# An antibody against the strands of a Sporichthya ATP-binding protein

Let's begin with the surface our binder covers. The target is an ATP-binding protein from Sporichthya, possibly just one domain of it. The site is a patch of strands and adjoining loops, with a tyrosine and a glutamate along one stretch and a run of lysine and arginines along another.

Here is the target: MKPRRPAAPRSFVSPFDRPPEVAAEPEVYELGDRVSHDSYGIGTVYALENGAAVTVDFSSGDKRRFTLPCAKLCRL

And here is the starting antibody Fv: VH: QVQLVESGGGVVQPGRSLRLSCAASGFTISSYIMHWVRQAPGKGLEWVAVMWLNGDNKDYVDSVKGRFTISRDNSKNTLYLQMNRLRAEDTAVYYCARERMVPLGPRGIGGQYHIDVWGQGTTVTVSS VL: DIQMTQSPSSLSASVGDRVTITCRASQGVDNFLGWYQQKPGKAPKRLIYAASNLDSGVPSRFSGSGSGTEFTLTISSVQPEDFVTYYCLQNQITPYTFGGGTKVEIK

The two are predicted to dock like this:
């Protein structure tokens, strides 16, 4: 799935309350983080590989590796 | 140069234990993902276990879960495989292997880890 | 678990022949696939990483292609030292799995 974060909530604020530009910010993952992958659903970060890759433990029991940055993967 | 040397193999009876060692030289073992891979006589390669960079994270092939434990001693730069309750089907040459990231493409962001260094293997025979 | 179906299990070739070995994954593994060569009595040696990238020092007659579920190792003109066994390995999903191997024999 692709729950892009919606535009940031308007804190009441400023004429700069435009929809947030969706930049592909690199996620910084930590062990135990809950994550979502567009194709594989929700999982938990199982292993970190010095910022180069992450292994995610999905509810199926599959531990799948992704190189970073990974646009289809985000922290929840 | 980078080298892995396995030891600790032997002939044991079913139900017994062995601990394999894999001494690393030319690199720091805790900076790499490490594996055990085995090959039964006349058979193909079978992946056995991985130790991730955080040494608390490990995974195993189903047939050895609960019986085998991968570990390392960073002060000795050595990887181990503790093998308990050995069975005849565990008979194999056991290799340790190093996995390192290899950058992909000119935009170089990311890369993939692939096994690049293997030891010479140590033979475990489980027979009555 | 990912099954890696490697074919053929053996083949015969003459020096100079083009040899093609395939691996099929039971589900997609992106390009997390390596090819390894193993001479009798020796540890395996990496040939190809990330499906298609030739390892340093490996002769250019070796090439890899494919992604997802279908992968191919090609030896464009097999040499006497190439009559050995080859394995693919997927390393995206644990347990990591090897193909069953392909023994390339002379003749």
């Amino acid at each position: 799935m692709k729950p892009r974060r919606p535009a940031a909530p308007r804190s009441f604020v400023s004429p700069f309350d435009r929809p947030p530009e969706v930049a592909a910010e690199p996620e910084v993952y930590e062990l135990g983080d809950r994550v979502s992958h567009d194709s594989y659903g929700i999982g938990t970060v199982y292993a970190l590989e010095n910022g180069a890759a992450v292994t995610v433990d999905f509810s199926s029991g599959d531990k799948r590796r992704f190189t970073l940055p990974c646009a289809k993967l985000c922290r929840l | 140069q980078v080298q892995l040397v396995e030891s600790g193999g032997g002939v044991v009876q079913p139900g017994r234990s062995l601990r394999l060692s894999c001494a690393a030289s030319g690199f720091t073992i805790s900076s790499y993902i490490m594996h055990w891979v085995r090959q039964a006589p006349g058979k193909g390669l079978e992946w056995v276990a991985v130790m991730w960079l955080n040494g608390d994270n490990k995974d195993y092939v189903d047939s050895v879960k609960g019986r085998f434990t991968i570990s390392r001693d960073n002060s000795k730069n050595t990887l181990y495989l503790q093998m308990n309750r050995l069975r005849a089907e565990d008979t194999a040459v056991y290799y340790c292997a190093r996995e390192r990231m290899v950058p992909l493409g000119p935009r170089g962001i990311g890369g993939q880890y692939h096994i690049d260094v293997w030891g010479q293997g140590t033979t475990v025979t489980v027979s009555s | 678990d990912i099954q890696m179906t490697q074919s053929p299990s053996s083949l015969s070739a003459s020096v100079g022949d083009r040899v093609t070995i395939t691996c099929r994954a039971s589900q997609g593994v992106d390009n997390f696939l390596g090819w390894y060569q193993q001479k009798p009595g020796k540890a395996p040696k990496r040939l190809i990483y990330a499906a298609s990238n030739l390892d340093s020092g490996v002769p250019s007659r070796f090439s890899g292609s494919g992604s997802g579920t279908e992968f191919t190792l090609t030896i464009s003109s097999v040499q006497p030292e190439d009559f050995v066994t080859y394995y693919c390995l997927q390393n995206q999903i644990t347990p990591y799995t090897f193909g069953g191997g392909t023994k390339v024999e002379i003749k």

Every structure here is predicted, and every verdict on binding is computed from those models rather than measured. Numbering runs sequentially along each chain, without an antibody scheme. In each round, a script changes the best design so far, which I'll call the incumbent.

## Light-chain CDR1 and heavy-chain CDR3

Round one pairs heavy-chain I109P with light-chain G28N. The isoleucine has no lasting contact, while the glycine backbone hydrogen-bonds to target R64. What the pair does to predicted binding is strengthen it, so both changes stay.

Light-chain N28 keeps the backbone bond and adds a hydrogen bond to target Y40, while the proline finds no steady partner. The new bond is a plausible cause, but proline may also stiffen its loop, and we can't separate the two.

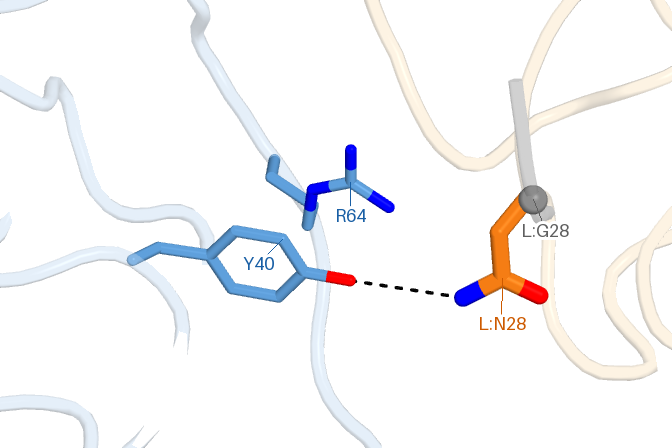
Light-chain G28N near target Y40 and R64, with the old residue gray, the new one orange and the target blue. The close-ups each come from a single predicted structure, whose polar contacts are dashed; the text follows the consensus of the predictions, so the two can differ.

Round two is heavy-chain Y113L. The tyrosine rests against target E49 and hydrogen-bonds to its backbone. If I had to sum up the prediction in a word, it'd be better, and the leucine joins the incumbent.

It gives up the hydrogen bond but lies against both E49 and R65 of the target. Perhaps the smaller side chain fits their carbon stems more comfortably.

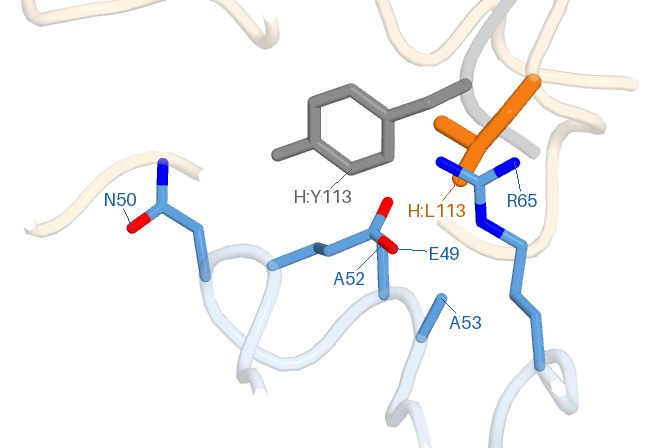
Heavy-chain Y113L among target E49, N50, A52, A53 and R65.

Round three, heavy-chain P109Y, replaces the proline that has no steady contact. Carrying it, the binder is predicted to interact more weakly than the incumbent, so proline stays.

The tyrosine does reach target P69, so the contacts don't explain the loss. It may come from giving up proline's restraint on the loop.

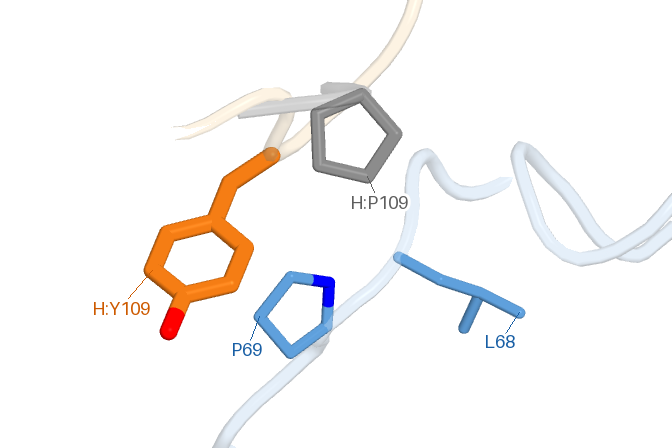
Heavy-chain P109Y near target L68 and P69, with the old binder laid onto the new pose.

## The basic strand and its neighbors

Round four combines light-chain F32S and I93L. The phenylalanine lies across target R65, F66 and T67, and the isoleucine against target D62 and R64. The modelled grip loosens sharply, and neither change is kept.

The pose is too uncertain for us to read new contacts. I suspect that a small, polar serine can't replace the ring's broad surface, though this round alone can't assign blame.

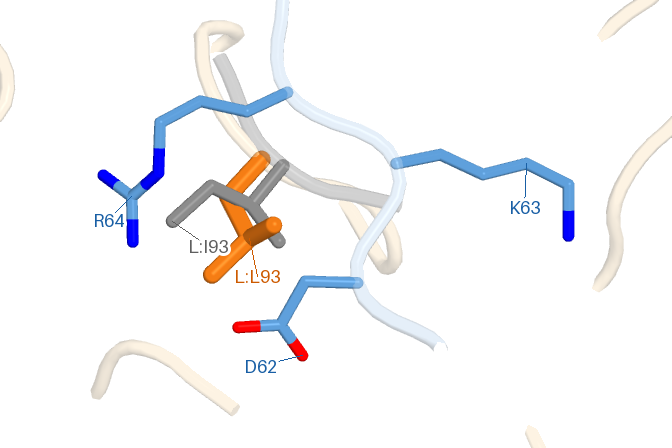
Light-chain I93L, one of the paired changes, with target D62, K63 and R64.

Round five takes light-chain I93L alone, again replacing the isoleucine beside target D62 and R64. This one goes down as a predicted regression, so the incumbent stands.

Leucine touches the same residues plus target K63, so isoleucine's branching may matter more than added contact. The loss is smaller than in round four, which suggests that light-chain F32S does harm there too.

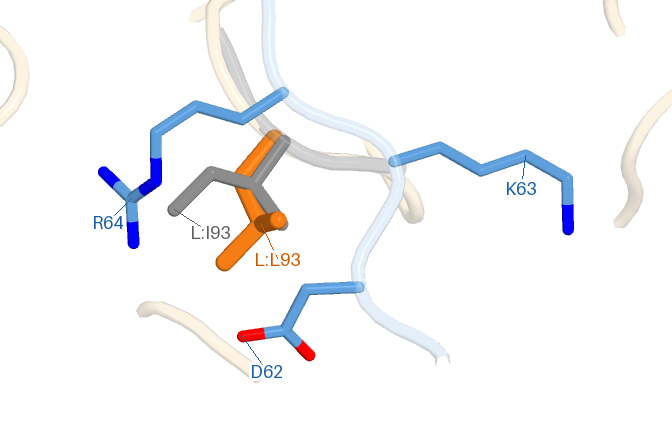
Light-chain I93L on its own, with target D62, K63 and R64.

Round six is light-chain Y96F, at a tyrosine that only grazes target R65. The change improves predicted binding, and we carry it forward.

Phenylalanine still just brushes that arginine, but heavy-chain W52 now leans on it, and heavy-chain D59 meets target Y46 with packing and a hydrogen bond. Removing the hydroxyl may let these neighbors settle.

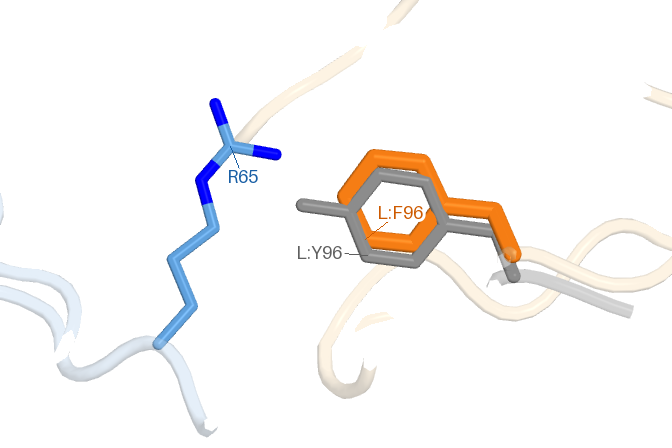
Light-chain Y96F beside target R65.

Round seven joins heavy-chain M101F to the reversal, light-chain F96Y. The methionine sits against target E49, and the phenylalanine skims target R65. What this does to computed binding is weaken it, so we keep neither.

Heavy-chain F101 touches target A52 instead, and the restored tyrosine still skims R65. Heavy-chain W52 picks up target E49 and T55, while the contacts gained in round six disappear. The reversal could account for the loss, leaving the effect of heavy-chain M101F unknown.

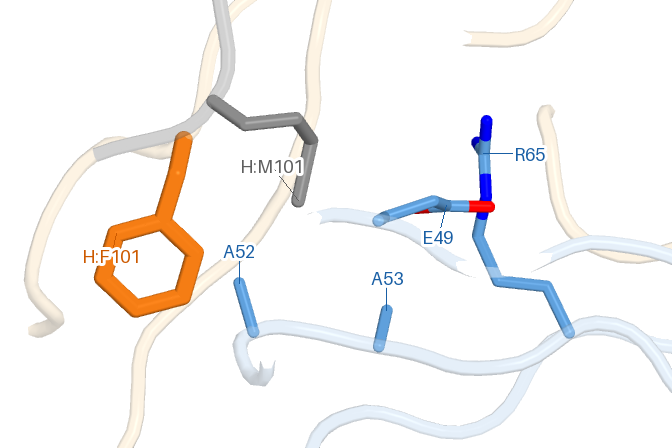
Heavy-chain M101F among target E49, A52, A53 and R65.

Round eight brings heavy-chain G111I and light-chain F32W. The glycine grazes target A52 and T67, while the phenylalanine currently covers target R65 and F66. In a word, the prediction is better, and both enter the incumbent.

The tryptophan spans target R65, F66 and T67. The isoleucine has no lasting contact, but heavy-chain V102 gains a backbone hydrogen bond to target E49 and nestles against A52 and A53. The broader ring, a resettled heavy-chain loop, or both could be responsible.

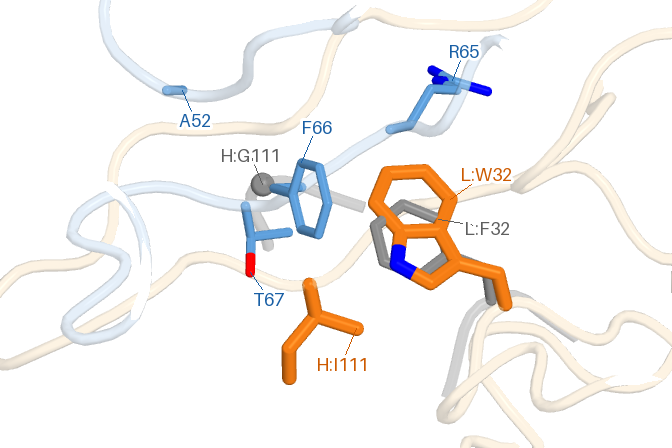
Light-chain F32W and heavy-chain G111I with target A52, R65, F66 and T67.

Round nine tries light-chain N91W and T94Y. The old residues make backbone hydrogen bonds to target R65 and K63, respectively. With these changes, the binder forms a far weaker predicted interaction than the incumbent, and both are dropped.

Those bonds survive, and the tyrosine adds packing against target T55 and K63. But heavy-chain N54 leaves target L31, while target Y46 loses its packing with heavy-chain N57 and its hydrogen bond to heavy-chain D59. The added bulk may be prying heavy-chain CDR2 away.

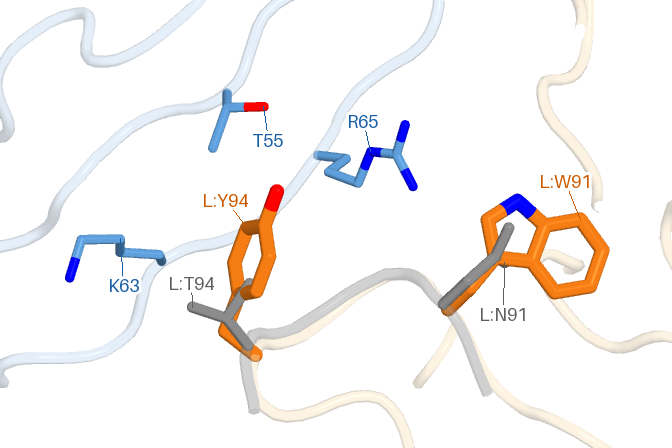
Light-chain T94Y and N91W with target T55, K63 and R65.

Round ten couples heavy-chain N57L with light-chain W32Q. The asparagine touches target Y46 and bonds to its backbone; the tryptophan covers target R65 through T67. The predicted grip loosens greatly, so the incumbent stays.

Leucine touches target Y46 and A47 without that bond, and glutamine offers only a hydrogen bond to the target R65 backbone. The backbone bonds from heavy-chain K58 and V102 go too. Losing the ring fits round four, but either change could contribute.

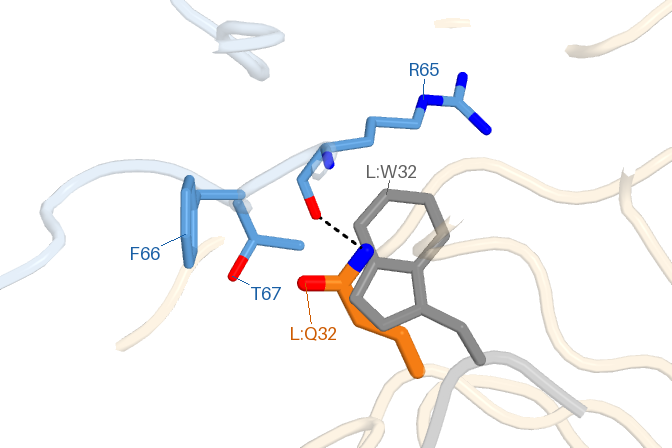
Light-chain W32Q against target R65, F66 and T67.

Round eleven makes light-chain D30S and F96I. The aspartate only brushes target R64, while the phenylalanine by now rests on target R65. We enter this as a large predicted regression and keep neither.

Neither new residue holds a steady contact, and heavy-chain M101 slides from target E49 and N50 to A52, A53 and T67. Both an aromatic face and a negative charge suit arginines, so either removal might be costly.

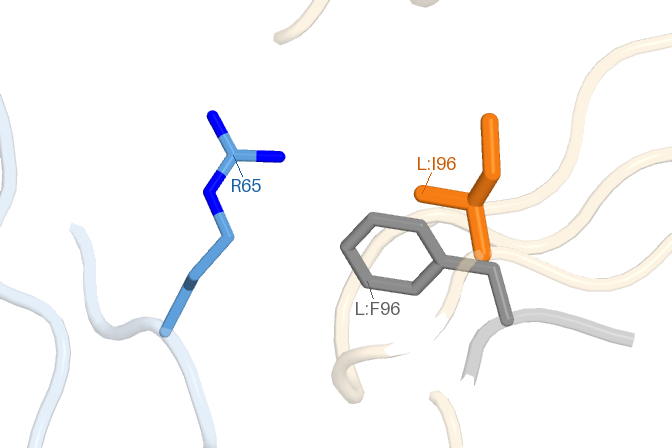
Light-chain F96I near target R65.

## The heavy-chain side of the interface

Round twelve is heavy-chain D59V. The aspartate forms a salt bridge with target K63, and both touches and hydrogen-bonds to target Y46. The change greatly weakens predicted binding and is discarded.

Valine still touches the lysine but can make neither polar interaction, and neighboring contacts rearrange. I infer that this spot needs the carboxylate's chemistry.

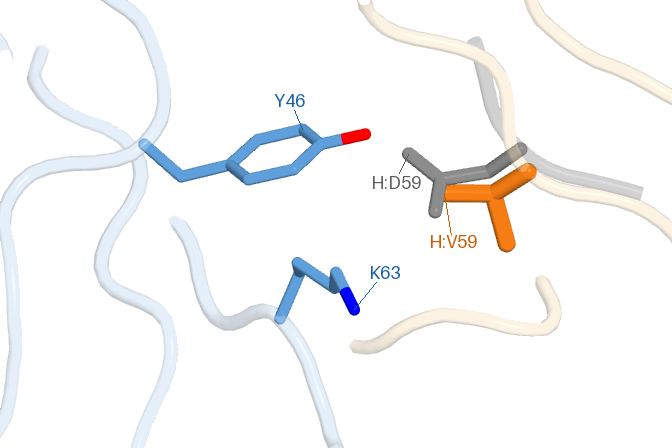
Heavy-chain D59V with target Y46 and K63.

Round thirteen, heavy-chain I33V, trims a side chain lying against target E49. What it does to predicted binding is leave it about as is, so isoleucine remains.

Valine keeps the contact. Elsewhere, heavy-chain G110 gains a backbone bond to target L68, heavy-chain V102 loses its bond to target E49, and heavy-chain E99 comes near that like-charged glutamate. These shifts may roughly cancel.

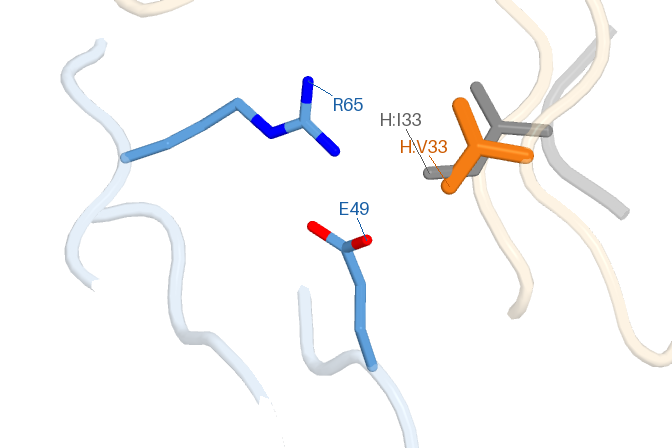
Heavy-chain I33V with target E49 and R65.

Round fourteen repeats heavy-chain I33V, beside target E49, and adds heavy-chain G108A, at a glycine that skims target L68 and P69. My word for this prediction would be neutral, and the incumbent is unchanged.

Both new residues touch much what the old ones do, although heavy-chain V102 again loses its bond. These positions seem to tolerate a small difference in size.

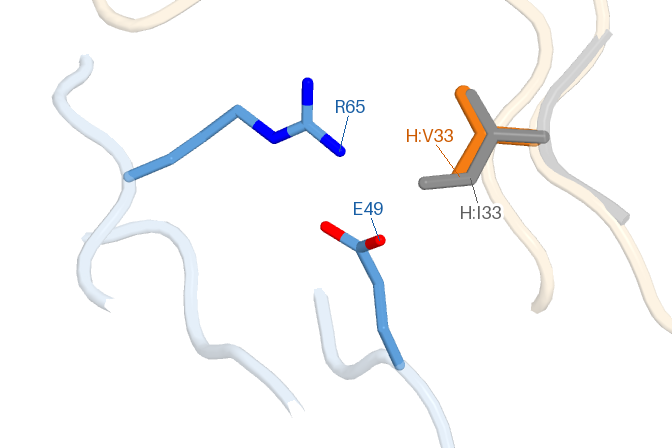
Heavy-chain I33V near target E49 and R65, with the old binder laid onto the new pose.

Round fifteen is heavy-chain N57S, at the asparagine that rests on target Y46 and bonds to its backbone. Carrying serine, the binder roughly matches the incumbent in predicted strength, so asparagine stays.

Serine preserves both interactions, though heavy-chain D59 loses its hydrogen bond to that tyrosine. A small polar side chain appears sufficient here.

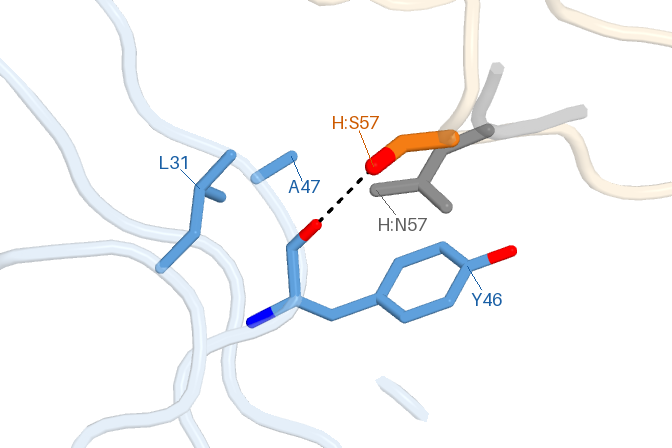
Heavy-chain N57S with target L31, Y46 and A47.

Round sixteen, heavy-chain E99L, replaces the glutamate that forms a salt bridge with target R65. The modelled grip loosens, and we keep the glutamate.

Leucine finds no steady partner, the pose shifts, and heavy-chain M101 and V102 lose contacts with target E49. The charge pair probably helps hold the loop in place.

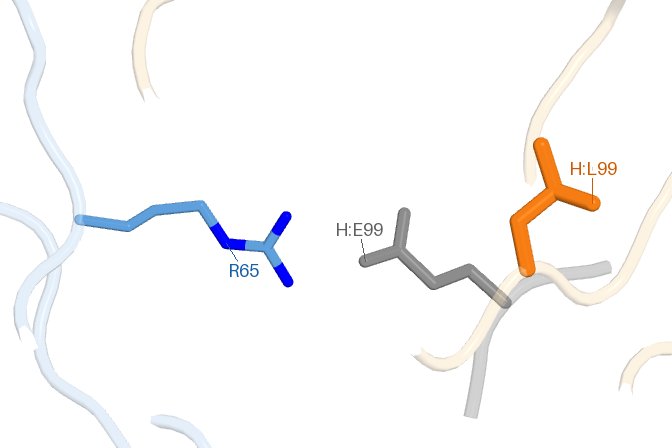
Heavy-chain E99L near target R65.

## The whole interface

The best design is the one from round eight, with far better predicted binding than the start. It carries heavy-chain I109P, G111I and Y113L, and light-chain G28N, F32W and Y96F.

Here is its sequence: VH: QVQLVESGGGVVQPGRSLRLSCAASGFTISSYIMHWVRQAPGKGLEWVAVMWLNGDNKDYVDSVKGRFTISRDNSKNTLYLQMNRLRAEDTAVYYCARERMVPLGPRGPGIQLHIDVWGQGTTVTVSS VL: DIQMTQSPSSLSASVGDRVTITCRASQNVDNWLGWYQQKPGKAPKRLIYAASNLDSGVPSRFSGSGSGTEFTLTISSVQPEDFVTYYCLQNQITPFTFGGGTKVEIK

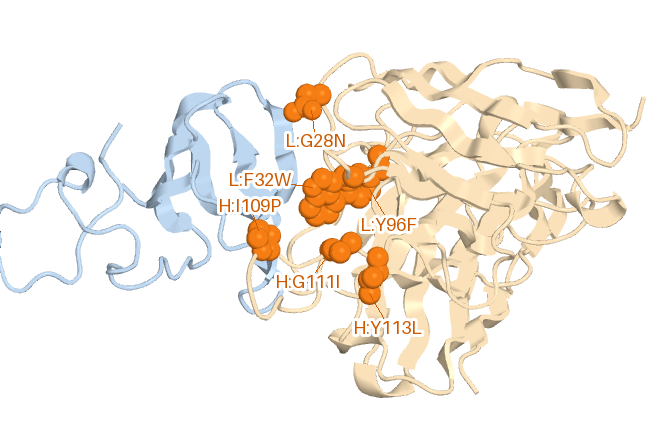
The final complex, with the target pale blue, the binder pale orange and side chains that differ from the start as orange spheres.

So what does this target want? Along its basic strand, the predictions favor backbone hydrogen bonds from light-chain N91, Q92 and T94, with isoleucine over leucine at light-chain 93. Around target R65, they favor a broad aromatic at light-chain 32, phenylalanine at light-chain 96, glutamate at heavy-chain 99 and leucine over tyrosine at heavy-chain 113.

Around target Y46, where heavy-chain W52 rests, they favor a small polar residue at heavy-chain 57 and an aspartate at heavy-chain 59 that also pairs with target K63. Light-chain N28 reaches target Y40, though its benefit, like the tryptophan's at light-chain 32, is never isolated.

They disfavor making the salt-bridging acids hydrophobic, stripping the rings beside target R65, and putting large aromatics at light-chain 91 and 94 together.